The starting design is a nanobody modelled against an OmpR/PhoB-type domain-containing protein from Bacillota, with its long CDR3 loop lying between a strand and a helix of the target. All structures and binding effects here are computed predictions, not laboratory measurements.

Target sequence: MEYRRVIVHEQEIALTVKEFDILVLLIMNPGRVFTYEVIMDLVWNEDYTYYSRKAINNHVSNLRKKLKTEPGDPDYIKSVTGIGYKFALP

Starting nanobody: EVQLVESGGGVVQPGGSLRLSCAASGFTFSDYSMYWYRQAAGIERELIASIRSSGSTYYVKSVKGRFTISRDNSENTMYLQMNSLRAEDTGLYYCAKDESPGDITIIISDPYFHYWGQGTLVTVSS

In silico complex, binder last:
């Protein structure tokens, strides 16, 4: 069986390595807020820098778009303003 | 602790019907997609039907039109209505819980599912 696959509404979604790793981090810990620093550490294995928040936000933006495969699909990834992201059902 | 308990299996003649139940506990049932698998002797478990947290359903070709998956979130129970049963439908039927919530399935490693019931036996006598 091939691994690192994401399926939404019976459609396989192509995610980049970073998009997949962010999704897994959040979805396997529903409701838990992950800070920008923690996301950078766990997903990039890098120190948090001035540019890290922008990089994280760009990947999350792309991830959110890819997860919406049909009209009316919810936004599962919630921004916690100034802090980071979490996965939550609407 | 997550528990899944299948019931409703039995012996039935070809063309007959059975309704299987999967009683779930230990998690927020309505948040997760659920699956029915079956296992015939000497064969690996095979997916036969799924129902998403949204209520969307999927069936493999061999059961489509004969089997109906449904769920009752207020009773934490999933069902499989099996009609027009055939000898090849004989096997042990398992329910399974998805590891991820919502209508998203993630395949990280093998095994894919960590939570299965013990199964309920369906025998279609020739």
């Amino acid at each position: 069986m091939e691994y690192r696959r994401v399926i939404v509404h019976e459609q396989e979604i192509a995610l980049t390595v970073k998009e997949f790793d962010i999704l897994v981090l959040l979805i396997m810990n529903p409701g838990r807020v992950f800070t920008y620093e923690v996301i950078m550490d766990l997903v990039w294995n890098e120190d948090y820098t001035y540019y890290s928040r922008k990089a994280i936000n760009n990947h999350v933006s792309n991830l959110r778009k890819k997860l919406k495969t049909e009209p009316g699909d919810p936004d599962y990834i919630k921004s916690v303003t100034g802090i980071g992201y979490k996965f939550a059902l609407p | 602790e997550v528990q899944l308990v299948e019931s409703g299996g039995g012996v039935v003649q070809p063309g007959g019907s059975l309704r299987l139940s999967c009683a779930a506990s230990g998690f927020t049932f309505s948040d997760y997609s659920m699956y029915w698998y079956r296992q015939a002797a000497g064969i690996e478990r095979e997916l036969i039907a799924s129902i998403r947290s949204s209520g969307s359903t999927y069936y493999v070709k061999s059961v489509k039109g004969r089997f109906t998956i449904s769920r009752d979130n207020s009773e934490n129970t999933m069902y499989l209505q099996m009609n027009s049963l055939r000898a090849e439908d004989t096997g042990l039927y398992y329910c399974a819980k998805d590891e991820s919530p919502g209508d998203i399935t993630i395949i990280i490693s093998d095994p894919y599912f960590h939570y299965w019931g013990q199964g309920t036996l369906v025998t279609v006598s020739s």

Numbering runs sequentially along each chain, without an antibody scheme. In CDR3, T105 and I107 form backbone hydrogen bonds with the target strand at R4, R5 and I7. The binder's I104 sits among target V8, I27, L67, Y76 and F87, while its I106 and I108 rest on the target helix between F20 and M28. From CDR2, R52 forms a salt bridge with target E10. Each variant makes replacements in the working design, the best nanobody so far.

The first variant is T105L, at a threonine whose backbone pairs with target I7. It comes out ahead in the prediction and becomes the working design. Leucine keeps the backbone bond and also leans against I7, probably adding hydrophobic contact, although several contacts shift elsewhere too.

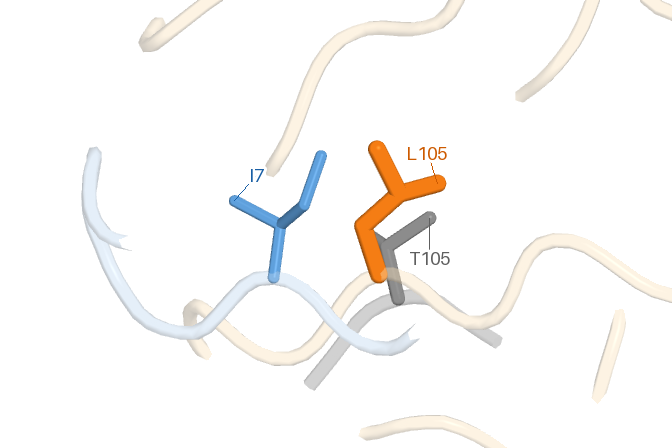
T105L beside target I7, with the old side chain in gray, the new one in orange and the target in blue. Each close-up shows one of several predicted models, with close polar atoms joined by dashes; a bond that most other predictions lack is treated as absent in the text.

L105I replaces that leucine on target I7 with its isomer. The variant ranks lower, so leucine stays. The backbone bond survives but the side-chain contact goes. Isoleucine, like threonine, branches right next to the backbone, a shape that may reach I7 less easily.

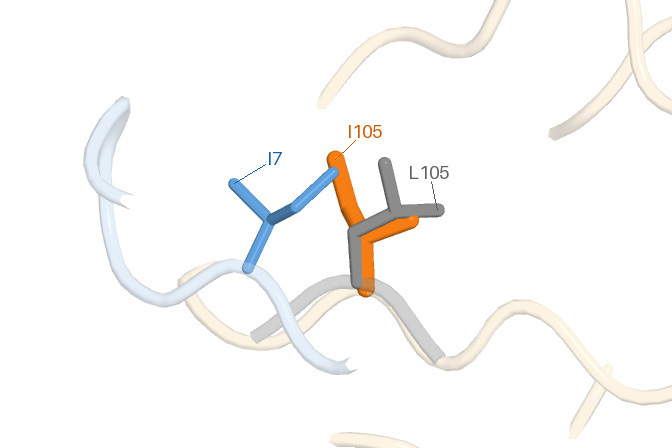
L105I next to target I7.

R52T/L105Y/I107D changes the arginine bonded to target H9 and E10, the leucine on target I7, and the isoleucine against target M1, Y3 and R5. It is predicted to be severely damaging, and no reliable binding pose emerges. A charge at the hydrophobic position 107 could disturb the strand pairing, but the three effects cannot be separated.

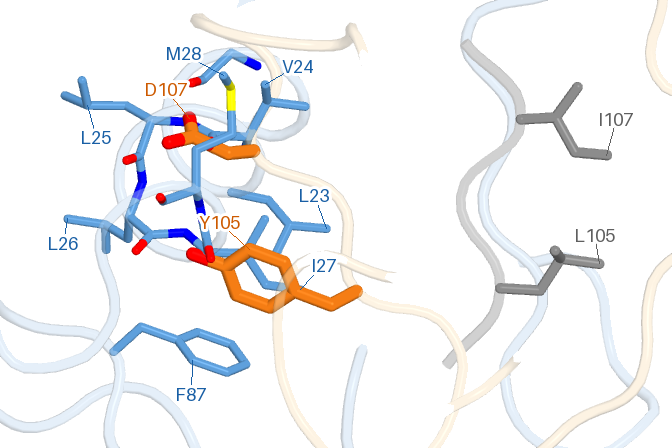
I107D and L105Y overlaid on the working design's pose, with target residues including L23, V24, I27 and M28.

In G102Y/D103Q/S109G, the original glycine has no steady partner, the aspartate pairs with the backbone of target H9, and the serine touches target Y3. This variant comes out far behind, with its placement on the target uncertain. Removing one glycine and adding another may change the shapes CDR3 can adopt.

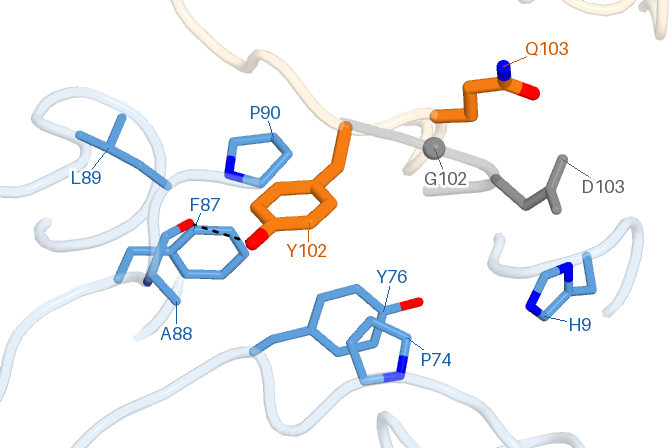
D103Q and G102Y with target residues including H9, Y76, F87 and L89.

E99D/I108T shortens the glutamate touching target P30 and alters the isoleucine on target F20 and V24. The pair is predicted to diminish binding. D99 only grazes target I27, and T108 leaves the helix to brush target Y3 and R4. Lost hydrophobic cover on the helix is a plausible contributor.

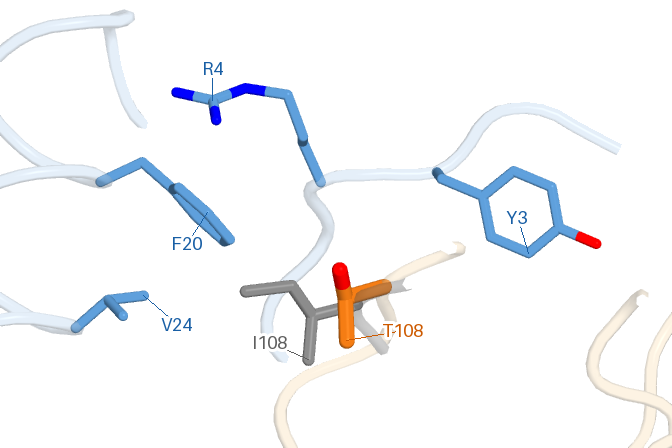
I108T with target Y3, R4, F20 and V24.

R52S/S56T changes two CDR2 residues: the arginine that bonds to target H9 and E10, and a serine that also bonds to E10. The combination is predicted to be beneficial and is carried forward. S52 has no steady contact, but T56 takes over the hydrogen bond to the H9 backbone. The binder's Y58 and K61 gain bonds to target E2, and its S100 to target I27. A smaller residue at 52 may let the nanobody settle in a way that outweighs the lost salt bridge.

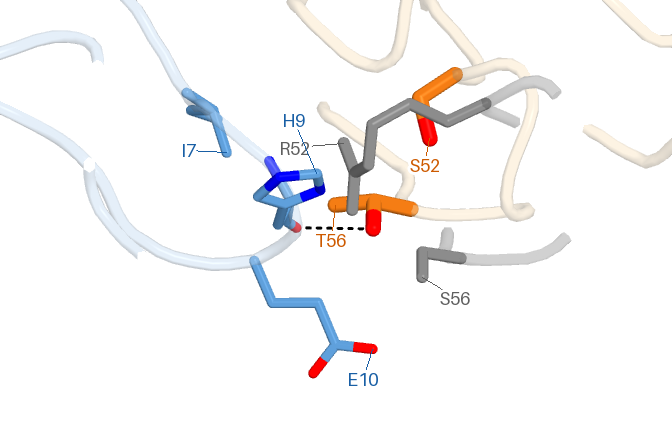
R52S and S56T near target I7, H9 and E10.

I104M puts a flexible side chain where isoleucine meets target V8, I27 and Y76. It is predicted to be neutral, and the working design keeps I104. Methionine retains V8 and Y76 while trading I27 for target V6, which suggests that this hydrophobic patch can be covered in more than one way.

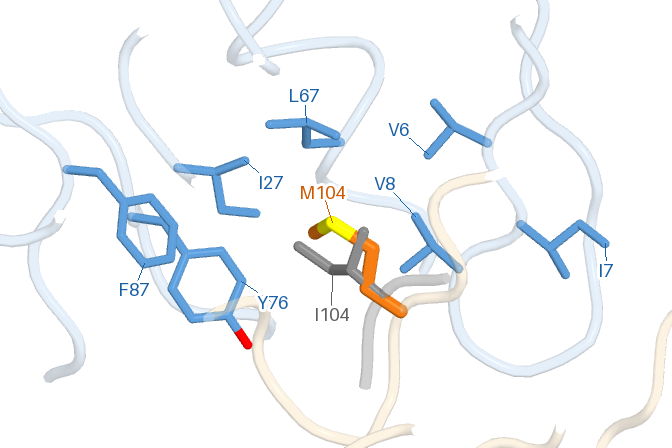
I104M among target residues including V6, V8, I27 and Y76.

S52R returns arginine to a position where serine makes no steady contact. It ranks far lower. Arginine bonds to the backbone of target H9, while T56 loses that bond and the binder's Y58 and K61 lose theirs to target E2. This single replacement shows that the prediction prefers serine when T56 is present, perhaps because arginine competes for the same spot.

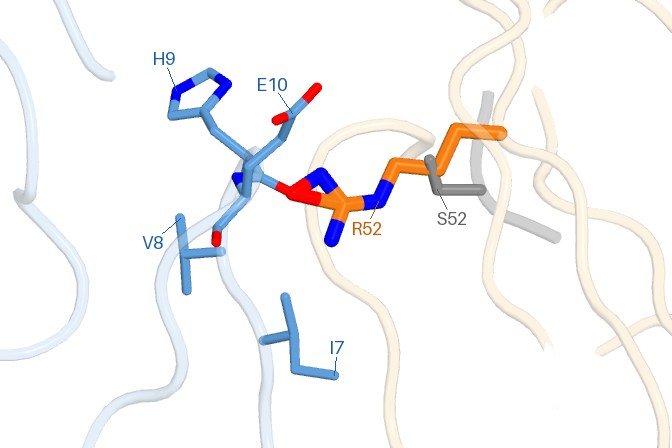
S52R with target I7, V8, H9 and E10.

E99L/I104G/H114Q alters the glutamate now on target M28, the isoleucine on target V8, I27 and Y76, and a histidine that skims target M28 and N29. The set is predicted to be strongly deleterious and yields no dependable pose. Stripping the side chain from 104 probably leaves its hydrophobic patch uncovered, though the other replacements may contribute.

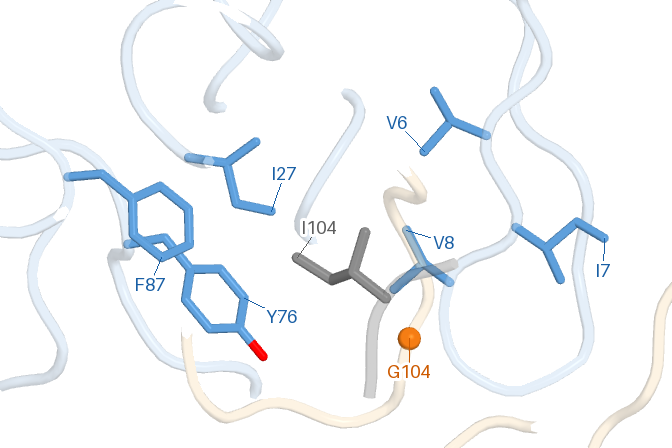
I104G overlaid on the working design's pose, with target residues including V8, I27, Y76 and F87.

I104V/I107T/S109G trims three side chains: I104 in that same patch, I107 on target Y3 and R5, and S109 on target Y3. The variant falls far behind in the prediction and cannot be placed with confidence. Each change is small, but together they may remove too much of the loop's contact surface.

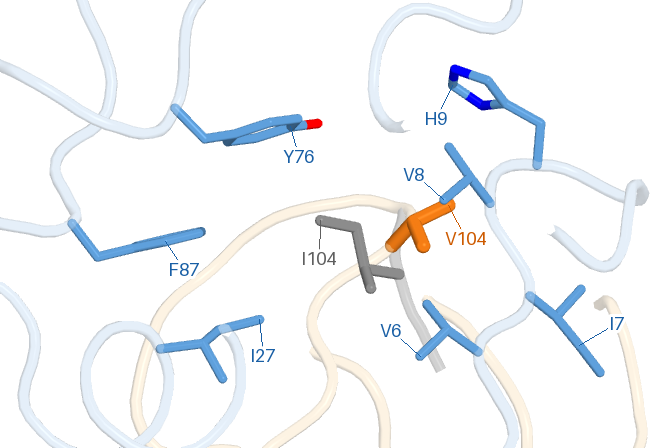
I104V superimposed on the working design's pose, with target residues including V8, I27 and Y76.

S52R/Y112D replaces two residues that both lack a steady target partner. It ranks lower than the working design. R52 again takes the bond to target H9 as T56 loses it, and D112 only brushes target M28. The setback is smaller than with S52R alone, hinting that D112 helps in this setting, although its slight contact does not explain how.

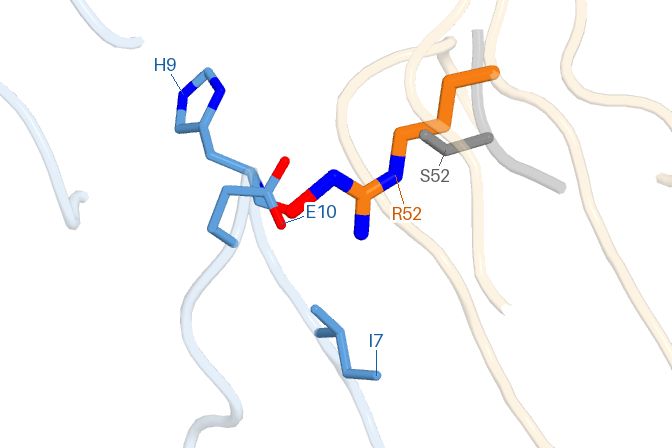
S52R alongside target I7, H9 and E10.

D103T/I107N acts at both ends of the paired strand, where D103 bonds to target H9 and I107 to target R4 and R5. It is predicted to diminish binding sharply, leaving no trustworthy pose. Backbone bonds depend on side chains that support the right conformation, and asparagine's weaker preference for strands may be part of the problem.

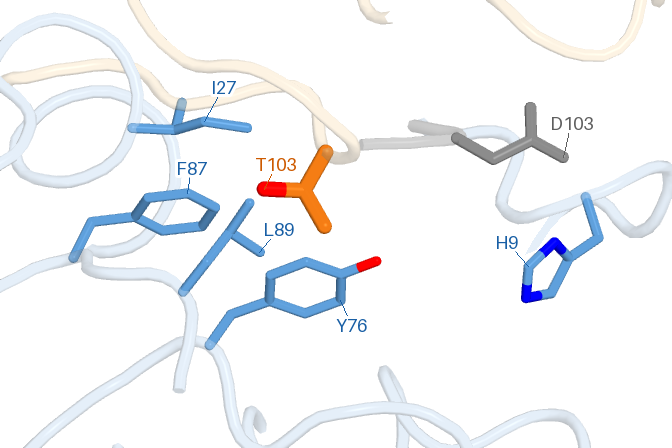
D103T overlaid on the working design's pose, with target residues including H9, Y76 and F87.

I104L moves a branch in the side chain that touches target V8, I27 and Y76. It comes out behind in the prediction. Leucine keeps V8 and Y76 but loses I27 without gaining target V6 as methionine does, and two binder hydrogen bonds to target H9 disappear. Shape appears to matter here as well as hydrophobicity.

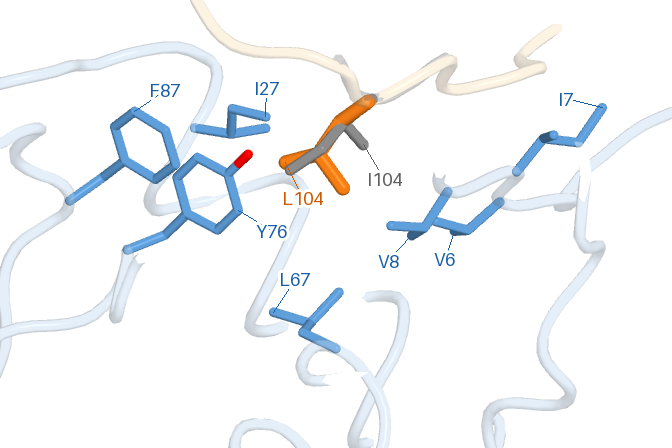
I104L among target residues including V6, V8, I27 and Y76.

E99N exchanges the glutamate on target M28 for a shorter, neutral amide. On this working design it is predicted to be highly damaging. N99 touches target P30, while S100 loses its hold on target I27 and F87, and T56 its bond to target H9. The cost may come from this wider rearrangement.

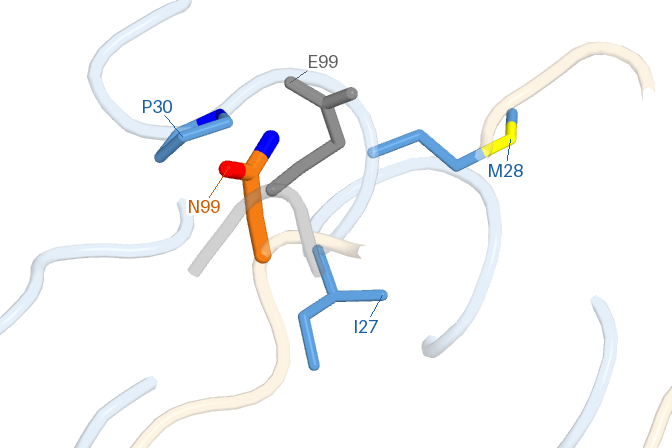
E99N with target I27, M28 and P30.

S100Y/I104S/I106P changes the serine bonded to target I27, the isoleucine in the patch around target V8, and the isoleucine spanning target V6, F20, L23, I27 and M28. It ranks far lower, with no convincing pose. Serine at 104 removes hydrophobic bulk and proline at 106 could distort the strand, either of which might unseat the loop.

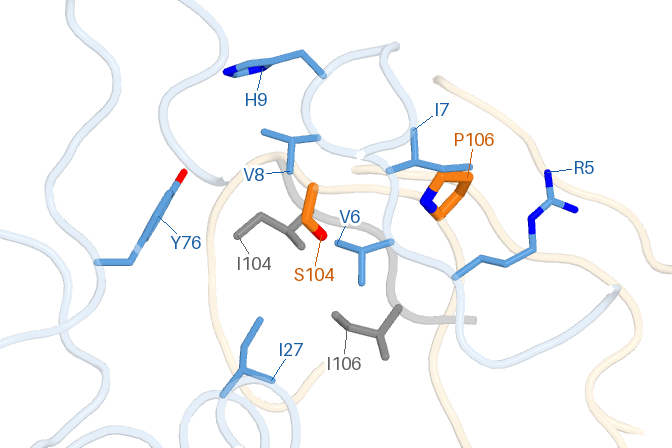
I104S and I106P superimposed on the working design's pose, with target residues including V6, V8, I27 and Y76.

Y58G/I107M/S109T removes a tyrosine that contacts target E2, R5 and I7, and alters two residues resting on target Y3. The variant is predicted to be deleterious. G58 has no steady contact, M107 keeps its backbone bonds but loses Y3, and T109 still touches Y3. Losing the tyrosine's ring and hydrogen bonds is one likely cost.

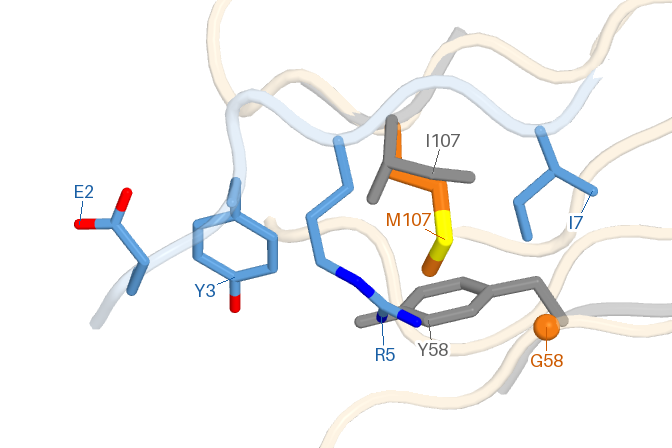
Y58G and I107M with target E2, Y3, R5 and I7.

E99R/P101A/D103T replaces residues that touch target M28, L89 and H9, respectively. It comes out far behind. R99 makes only glancing contacts, A101 meets target P90, and T103 bonds to target Y76 while giving up its hydrogen bonds to H9. Fraying at this end of the strand, along with the loss of proline's rigidity, could account for the drop.

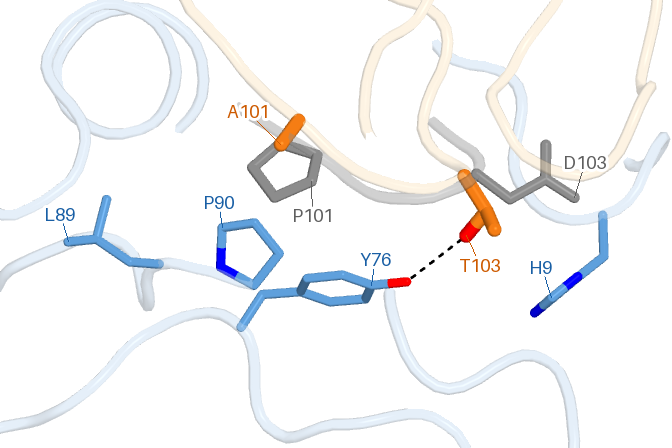
D103T and P101A with target H9, Y76, L89 and P90.

T56N/G102N puts asparagine in place of the threonine bonded to target H9 and a glycine that grazes target Y76. The pair ranks lower. N56 keeps the bond and lies against target H9 and E10, and N102 rests on Y76, but S100 loses its bond to target I27. The local gains may be offset by shifts in neighboring CDR3 residues.

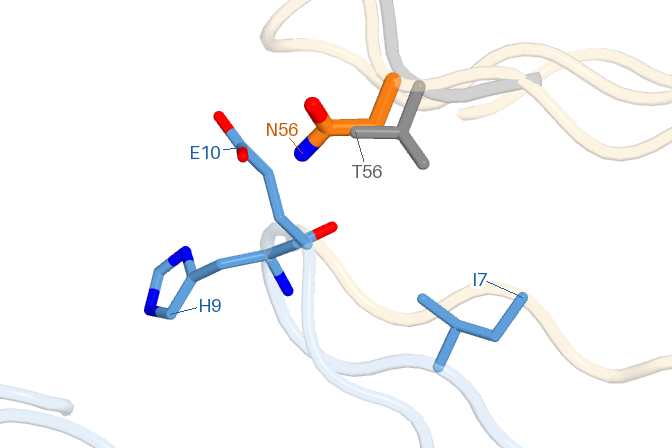
T56N near target I7, H9 and E10.

E99N/I106M/Y112D changes the glutamate on target M28, the isoleucine between target V6 and the helix, and a tyrosine without a steady partner. The combination is predicted to boost binding and becomes the working design. N99 bonds to the backbone of target I27 and touches target P30, M106 lies against target V6, F20 and L23, and D112 skims target M28. Framework residues L47 and V60 gain contacts with target Y3 and M1, while bonds to target E2 and the T56 bond to H9 are lost. Since E99N alone ranks far lower, one or both companions evidently make the difference, perhaps by reseating the loop.

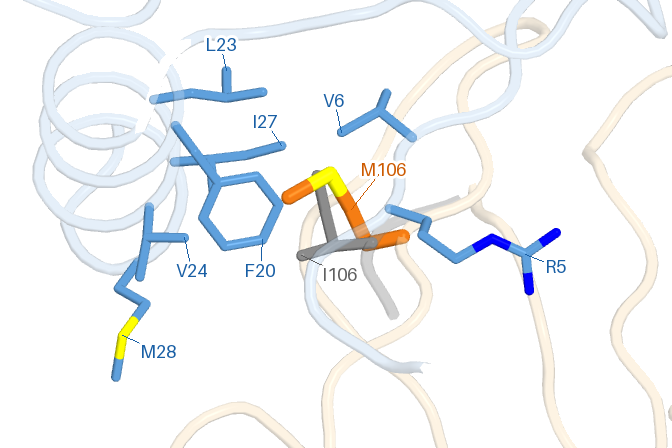
I106M with target residues including V6, F20, L23 and I27.

This design is the best of the series and ranks far higher than the start in the prediction. It carries R52S/S56T/E99N/T105L/I106M/Y112D, and its interface is modelled with confidence.

Final nanobody: EVQLVESGGGVVQPGGSLRLSCAASGFTFSDYSMYWYRQAAGIERELIASISSSGTTYYVKSVKGRFTISRDNSENTMYLQMNSLRAEDTGLYYCAKDNSPGDILMIISDPDFHYWGQGTLVTVSS

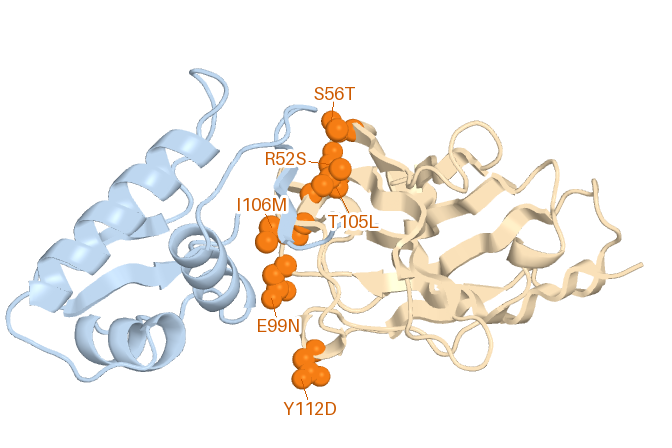
The whole final complex, with the target in pale blue, the binder in pale orange and side chains that differ from the start as orange spheres.

For this target, the predictions favor a CDR3 that pairs with the exposed strand while covering the adjacent hydrophobic surface. Binder positions 103, 105 and 107 carry the backbone bonds to target H9, I7, R5 and R4. Leucine is preferred over threonine or isoleucine at 105, and the best designs retain D103 and I107, though neither is replaced on its own. Between them, position 104 suits isoleucine or methionine better than leucine, while hydrophobic side chains at 106, 108 and 113 cover the target helix.

Around that core, the predictions favor a small serine at binder position 52 alongside T56, with Y58 retained against target R5 and I7. Asparagine at 99 is favored only in company with M106 and D112. They argue against restoring arginine at 52 beside T56, and against combinations that put small or polar residues, or proline, into the loop's hydrophobic positions 104, 106, 107 and 108.